# Tuning a minibinder against a bacterial thioesterase domain

A histidine on a helix is the landmark of this site, lying near a tyrosine on an exposed β-strand. The target is a thioesterase domain-containing protein from Pseudomonadota, and the binder is a 69-residue miniprotein. All structures are computed, and each substitution's effect is judged from the modelled interface rather than measured.

Target sequence: MSYDVSDHPQGGRFVGSEHRFAVRVFFEDTDVAGVVYHANYLRFMERARSDMLRLLEIDQRGTIDAGEGVYAVAELSIRYRRPAKLDDALVVVSRVTQIRGASCHIHQTVRRGDESLSEADVVVAFLTTDGRPKRQPRAWVERFERLL

Starting binder: DDDVYATVTIRLVFRGGRLYREVIIEAVDDDSPDKAIDLARVYAPDIELVSREEDPERNTLTVRLAAEI

Computed backbone of the complex, before any changes:
């Protein structure tokens, strides 16, 4: 019996200040030619950001349920260089680049081995339930700051 | 410019007490607006085209789309 079993979803990991999140390209991610839809890069990047928050012990579900706020993408700029294809093994590499009172700036790259397929600069904002900026909890800001 | 063939910018815009999602897509080598609209609808299914601009010197097409959320 292995205690690294099997029914736990794979998570990412930190290597220093870089968060790394592996993604296998499945058929659902691709068009009929086996090329990943452009929008699915953003979904890979979103999964990576969610995993990074989980590793930082930021409880998004509990925060939403308490009505205390939610992270949303305030701005994203993504560049596309080369297509990912069915069954590719990808890594989303994420790095916090700036922290502000109500937002966090993150640079993300989708890589296939040494090759960068896509890069994005993302501003995530902590918002009230009616969509206004709200200051991030101090403990969370301190966890982000250690990644700078 | 080097090997980048498309850039997409997505932002939340607060205007007049209302919140909008704006998508700006710049594509090299003149992809049709239909592809850009399809991409933007992943983020906002009811998003609508606001403007279209071609830059022949750069061989680029830029589209702007927005939806109130």
């Amino acid at each position: 019996m292995s205690y690294d079993v099997s029914d736990h979803p794979q998570g990412g990991r930190f290597v220093g200040s870089e968060h790394r999140f592996a993604v296998r390209v499945f058929f659902e991610d691709t068009d009929v030619a086996g090329v990943v839809y452009h929008a699915n890069y953003l979904r890979f990047m979103e999964r990576a950001r969610s995993d990074m928050l989980r590793l930082l012990e930021i409880d998004q579900r509990g925060t939403i349920d308490a009505g205390e706020g939610v992270y949303a993408v305030a701005e994203l700029s993504i560049r596309y260089r080369r297509p990912a294809k069915l069954d590719d093994a990808l890594v989303v590499v994420s790095r916090v680049t700036q922290i502000r009172g109500a937002s966090c700036h993150i640079h993300q790259t989708v890589r296939r081995g040494d090759e960068s397929l896509s890069e994005a600069d993302v501003v995530v904002a902590f918002l009230t339930t009616d969509g206004r900026p709200k200051r991030q909890p101090r403990a969370w800001v301190e966890r982000f700051e250690r990644l700078l | 410019d080097d090997d980048v063939y498309a850039t997409v910018t997505i932002r939340l815009v607060f205007r007049g007490g209302r919140l909008y999602r704006e998508v700006i897509i710049e594509a090299v080598d003149d992809d049709s607006p239909d592809k850009a609209i399809d991409l933007a609808r992943v983020y906002a299914p009811d998003i609508e085209l606001v403007s279209r601009e071609e830059d022949p010197e750069r061989n680029t097409l830029t589209v702007r789309l927005a939806a109130e959320i």

The binder's first strand pairs through its backbone with target A74, L76, I78 and Y80. Its helix lies against the target helix carrying that histidine, H38, while binder D3 forms salt bridges with target R81 and R82. Each variant is built on, and compared with, the reference: the best design so far, initially the starting binder.

## Variant 1

The substitutions are V to S at position 8, I to F at position 10 and L to F at position 12. The old residues pair with target I78, L76 and A74, respectively. A large loss is predicted. The binder finds no reliable placement, so the new contacts are unknown. Serine's weaker strand preference or crowding by the rings could be responsible.

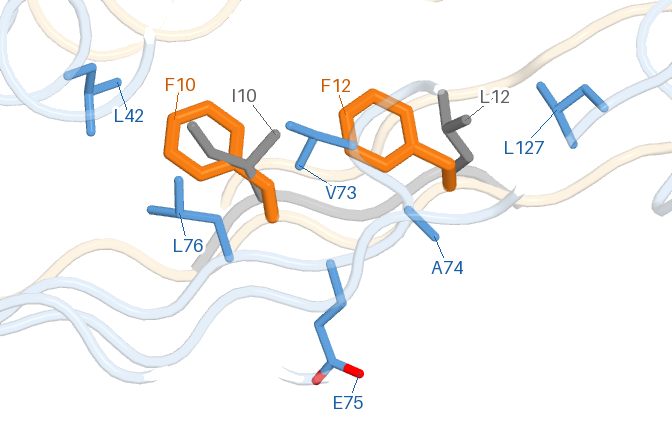
Binder I to F at position 10 and L to F at position 12 near target A74 and L76, with old side chains gray, new ones orange and target residues blue. Each close-up shows one of several predicted models, with close polar atoms joined by dashes; a bond that most other predictions lack is treated as absent in the text.

## Variant 2

This variant combines Y to K at position 5, F to Y at position 14 and Y to H at position 43. Binder Y5 hydrogen-bonds to target H38 and contacts Y80 and R81, F14 has no lasting contact, and Y43 rests on target L42. The calculation disfavors the set. Binder K5 keeps only the backbone pairing, and H43 just grazes target L42. Lysine may also be unwelcome near the target's arginines.

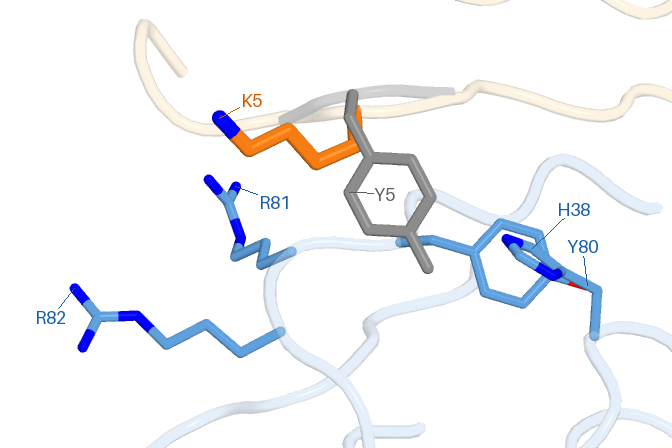
Binder Y to K at position 5, with target H38, Y80, R81 and R82.

## Variant 3

Next come Y to L at position 5, V to L at position 8 and I to N at position 10, whose old residues pair with target Y80, I78 and L76. The modelled interface is essentially unchanged. Backbone pairing survives, binder L5 touches target R81, and L8 touches target I78. The side-chain hydrogen bond from binder Y5 to target H38 thus appears dispensable in this combination.

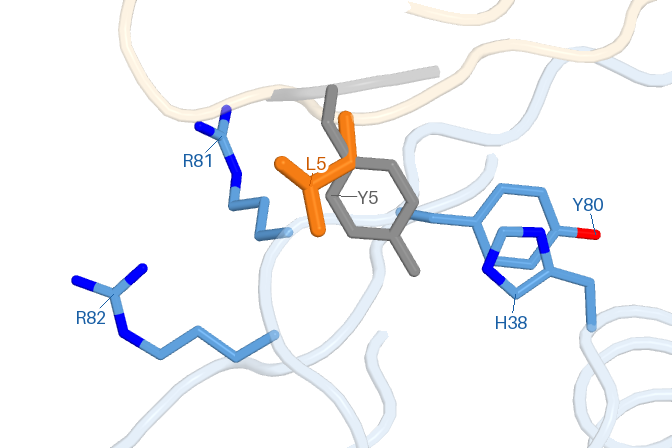
Binder Y to L at position 5, with target H38, Y80, R81 and R82.

## Variant 4

F to R at position 14 replaces a residue with no lasting target contact. The variant is predicted to bind more tightly and becomes the reference. Binder R14 hydrogen-bonds to the backbone of target D130 and G131. Its long, polar side chain probably anchors this loop well enough to outweigh the like charge of nearby target R132.

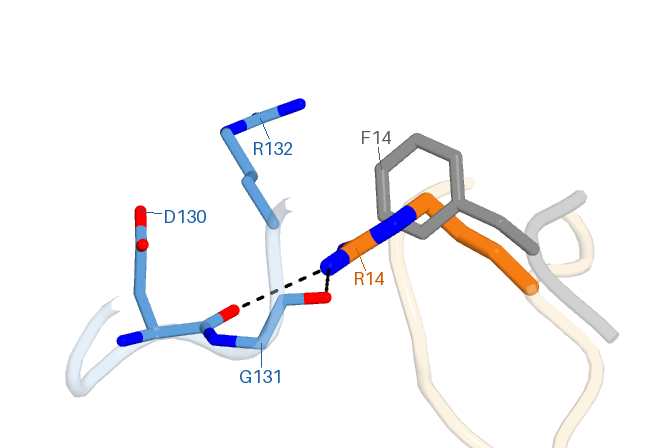
Binder F to R at position 14, with target D130, G131 and R132.

## Variant 5

K to N at position 35 shortens a helix residue that only brushes target H38. The result is a predicted loss. Binder N35 makes no persistent contact, and R14 loses its bond to target D130. So faint an original contact does little to explain the result.

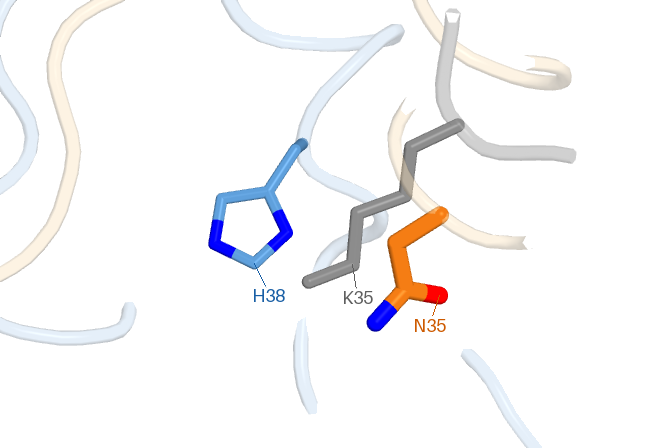
Binder K to N at position 35, with target H38.

## Variant 6

The substitutions are K to V at position 35, D to Y at position 38 and I to F at position 69. Binder K35 grazes target H38, D38 grazes target A39 and R43, and I69 lies against target L127 and G131. The modelled interface deteriorates sharply. Binder Y38 meets target A39 and F69 additionally reaches target A72, but strand contacts with target I78 and Y80 are lost. The added bulk may unseat the strand.

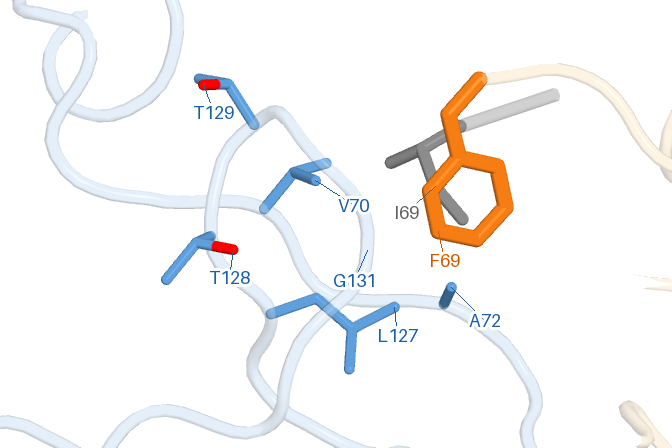
Binder I to F at position 69, with target A72, L127 and G131.

## Variant 7

This variant carries D to R at position 3, Y to D at position 43 and I to L at position 69. Binder D3 forms a salt bridge with target R81, Y43 contacts target L42 and V73, and I69 contacts target L127 and G131. Binding is predicted to be much weaker. The salt bridge disappears, binder D43 sits near the acidic target E46, and L69 disengages. Mismatched charges are a plausible cause.

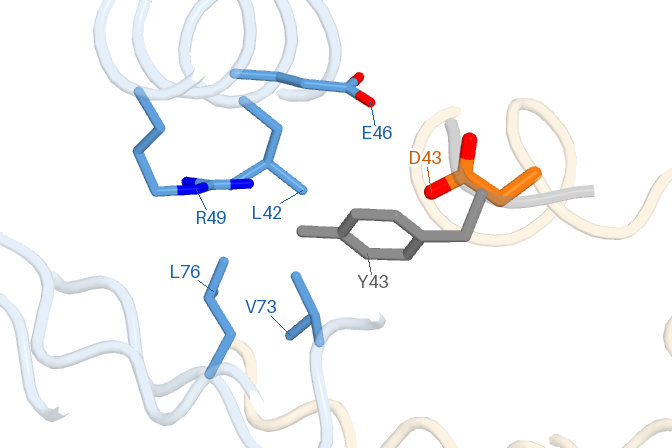
Binder Y to D at position 43, with target L42, E46 and V73.

## Variant 8

R to Y at position 11 accompanies L to E at position 19 and L to G at position 39. Binder R11 lies against target E75, L19 skims target D130 and G131, and L39 contacts target A39 and L42. The calculation strongly disfavors them. Binder Y11 still meets target E75, but E19 and G39 make only glancing contacts. Glycine may loosen the helix, and glutamate may disturb the approach to target D130, whose bond with binder R14 is lost.

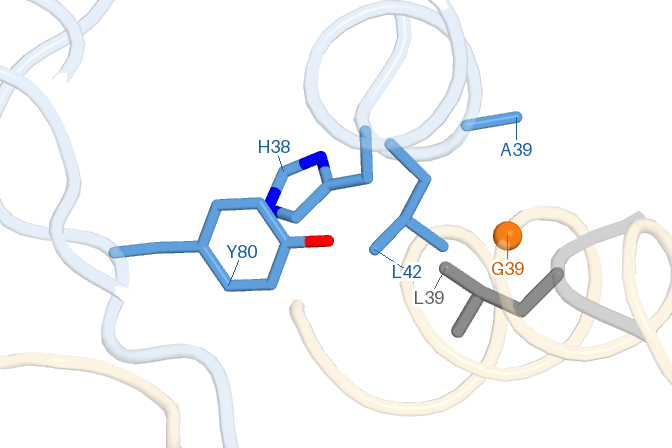
Binder L to G at position 39, with target H38, A39, L42 and Y80.

## Variant 9

A to L at position 6 enlarges a residue that pairs with and rests against target Y80. This is predicted to improve binding, and the variant becomes the reference. Binder L6 keeps those contacts and also reaches target H38. Leucine likely fills space between the two rings, although binder V8 loses some packing.

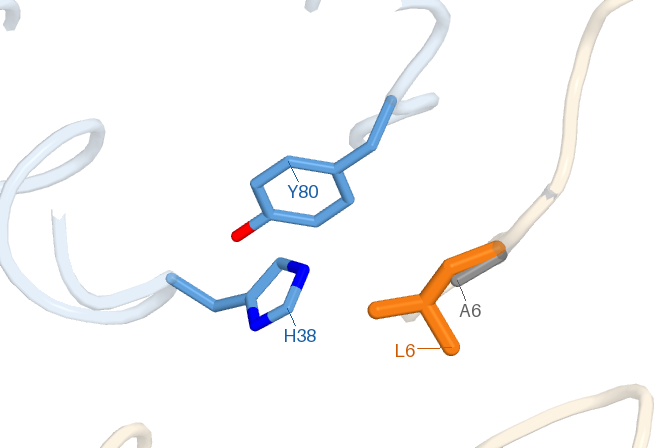
Binder A to L at position 6, with target H38 and Y80.

## Variant 10

K to N at position 35 is tried on the new reference, where the lysine rests against target H38. The modelled interface deteriorates. Binder N35 still touches the histidine, but V42 loses target A39 and L42, and R14 loses its bond to target D130. The effect may be indirect, through how the binder sits.

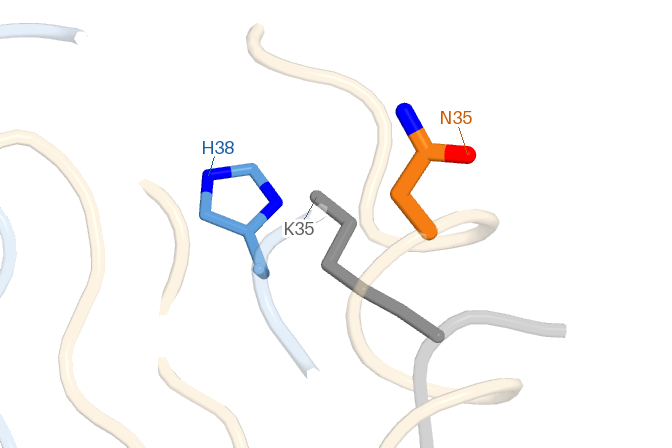
Binder K to N at position 35, with target H38.

## Variant 11

Here K to N at position 35 joins A to G at position 36 and I to L at position 47. Of the old residues, only K35 touches the target, at H38. The calculation shows no clear preference, and the reference stays. Binder N35 keeps that contact, while G36 and L47 make none. A new hydrogen bond from binder T9 to target S77 may offset the lost pairing of binder L12 with target A74.

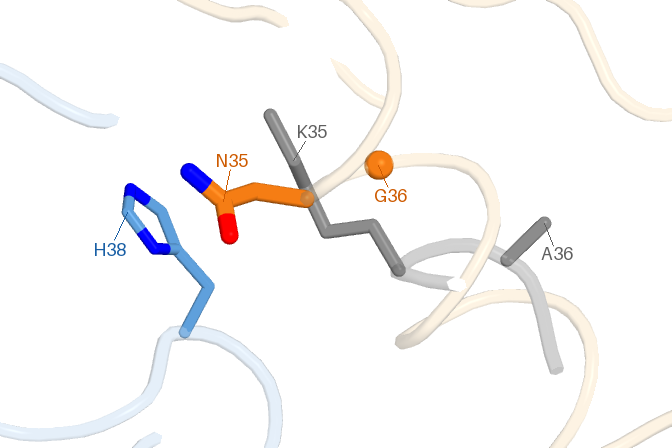
Binder K to N at position 35 and A to G at position 36, with target H38.

## Variant 12

L to Y at position 12 alters the residue that pairs with and lies against target A74. Weaker binding is predicted. Binder Y12 retains both interactions, but R14 loses its bonds to target D130 and G131. The larger ring may displace this end of the strand.

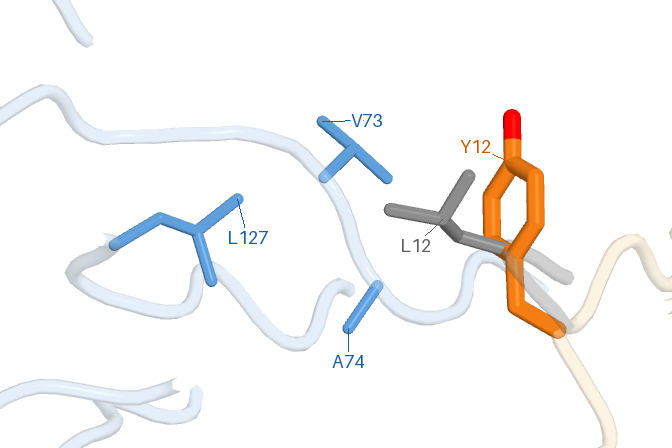
Binder L to Y at position 12, with target V73, A74 and L127.

## Variant 13

The substitutions are I to L at position 10, L to F at position 19 and L to Y at position 39. Binder I10 pairs with target L76, L19 grazes target G131, and L39 contacts target A39 and L42. A large predicted loss follows. The new side chains meet target L76, G131, and H38 with A39, respectively, yet hydrogen bonds from binder R14 to target G131 and binder R21 to target V73 vanish. The rings may force a poorer fit.

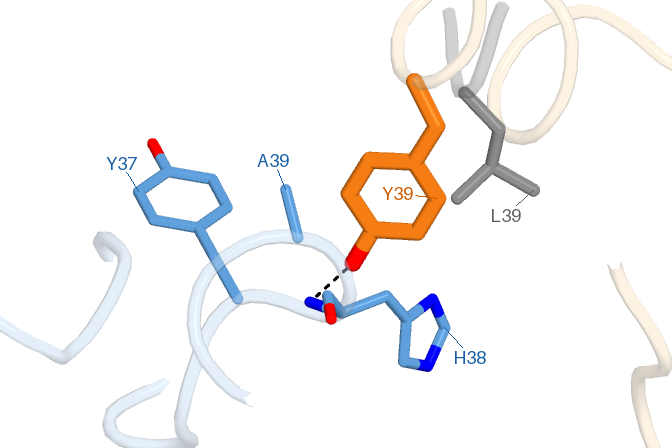
Binder L to Y at position 39, with target Y37, H38 and A39 and the old binder overlaid on the new pose.

## Variant 14

This variant combines L to A at position 12, R to N at position 14 and Y to R at position 43. The old residues engage target A74, the D130–G131 backbone, and L42 with V73, respectively. The set is predicted to impair binding severely. Binder A12 hardly reaches target A74, and N14 and R43 have no stable partners. Losing these anchors together probably explains the drop.

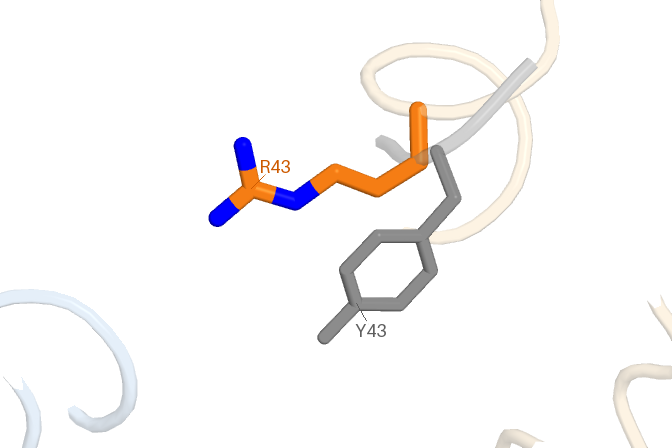
Binder Y to R at position 43, with the old binder overlaid on the new pose and no target residue near enough to draw.

## Variant 15

L to A at position 39 comes with E to A at position 57 and I to L at position 69. Binder L39 contacts target A39 and L42, E57 has no regular partner, and I69 contacts target L127 and G131. Predicted binding holds about level, and the reference stays. Binder A39 still touches target A39, while L69 disengages. The lost side-chain contacts seem expendable here.

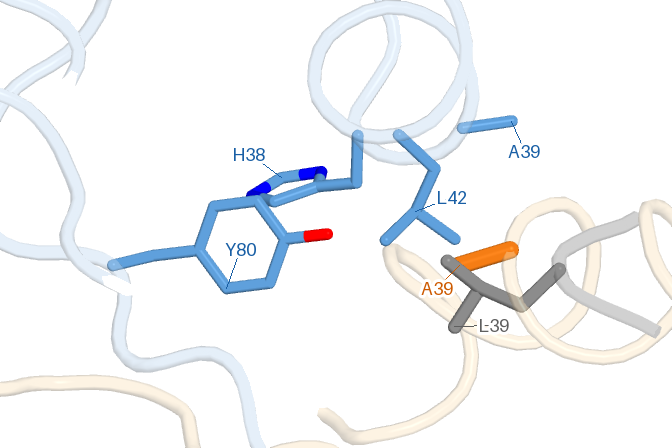
Binder L to A at position 39, with target H38, A39, L42 and Y80.

## Variant 16

The substitutions are V to L at position 8, L to M at position 12 and Y to A at position 43. Binder V8 and L12 pair with target I78 and A74, and Y43 contacts target L42 and V73. The calculation disfavors the variant. Both strand positions stay paired and L8 gains packing against target I78, but binder A43 touches nothing consistently. The missing tyrosine ring is a likely, though not isolated, cause.

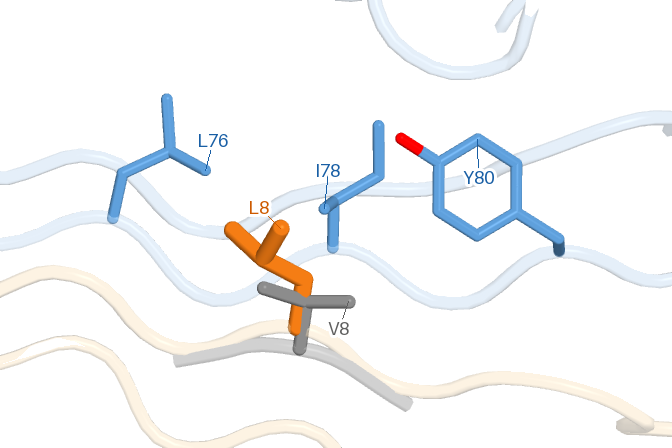
Binder V to L at position 8, with target L76, I78 and Y80.

## Variant 17

R to M at position 11 joins I to E at position 24 and L to A at position 39. Binder R11 lies against target E75, I24 has no lasting contact, and L39 contacts target A39 and L42. The modelled interface improves greatly, and this becomes the reference. Binder M11 still meets target E75, E24 makes no contact, and A39 now touches target H38. Binder V8 gains packing against target I78 and Y80, and I10 against target L76. A smaller helix residue may let the strand settle closer, but the same alanine brings no net gain in variant 15, so credit belongs to the combination.

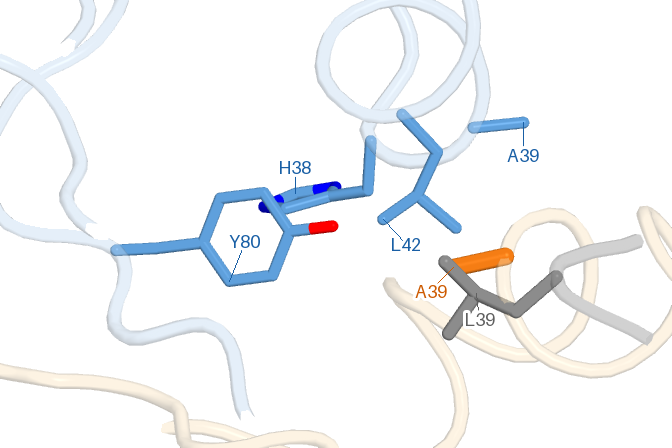
Binder L to A at position 39, with target H38, A39, L42 and Y80.

## Variant 18

This variant has I to V at position 25, K to N at position 35 and A to T at position 66. Only K35 engages the target, hydrogen-bonding through its backbone to H38. The set is predicted to impair binding. Binder N35 touches the histidine without that bond, and V25 and T66 make no contacts. Binder V8 and I10 lose packing against target Y80 and L76, suggesting a looser fit.

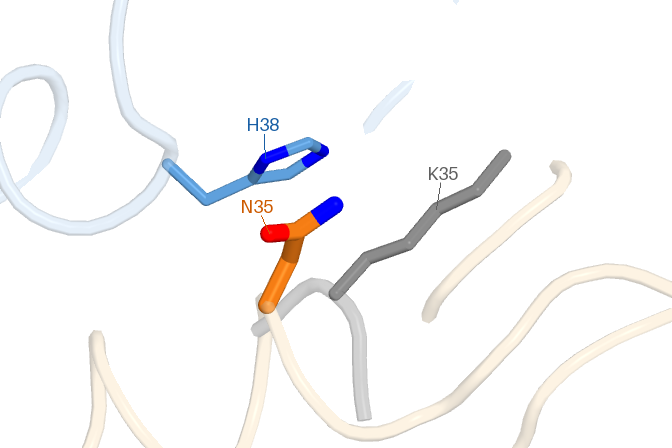
Binder K to N at position 35, with target H38.

## Variant 19

D to S at position 38 shortens a residue that contacts target H38 and A39 and hydrogen-bonds to the latter's backbone. The outcome is a predicted loss. Binder S38 only skims target A39, and K35 loses its backbone bond to target H38. Serine is probably too short to accept the hydrogen bond that aspartate does.

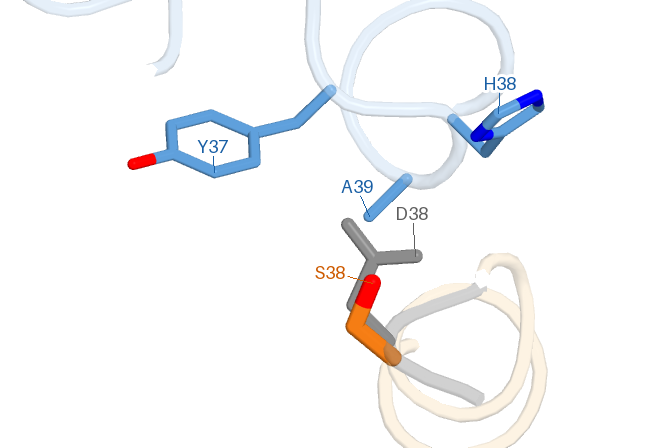
Binder D to S at position 38, with target Y37, H38 and A39.

## What the predictions favor

Variant 17 is the best design overall, with a confidently modelled interface and much tighter predicted binding than the start. It carries L6, M11, R14, E24 and A39 as its substitutions.

Final binder: DDDVYLTVTIMLVRRGGRLYREVEIEAVDDDSPDKAIDAARVYAPDIELVSREEDPERNTLTVRLAAEI

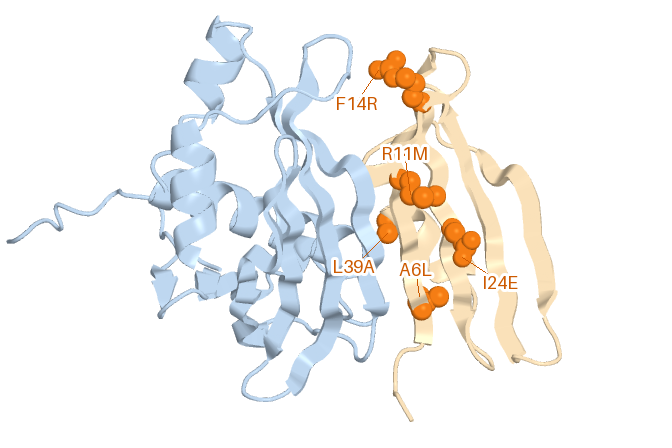
The final complex, with the target pale blue, the binder pale orange and side chains that differ from the start as orange spheres.

The predictions favor a binder strand paired along target A74 to Y80, with moderately sized hydrophobic side chains at binder positions 6, 8, 10 and 12. The individually supported gains are leucine at position 6, reaching target H38 and Y80, and arginine at position 14, bonding to the target's D130–G131 backbone.

On the binder helix, the calculation prefers aspartate over serine at position 38 and generally lysine over asparagine at position 35, both beside target H38. Alanine at position 39 is favored in combination with M11 and E24. Binder Y43, near target V73, and D3, facing target R81 and R82, look worth keeping, although they change only alongside other substitutions.

Tyrosine at binder position 12 is disfavored on its own. Grouped substitutions also caution against aromatic rings at binder positions 38 and 39, glycine at 39, and like charges facing target R81 or E46.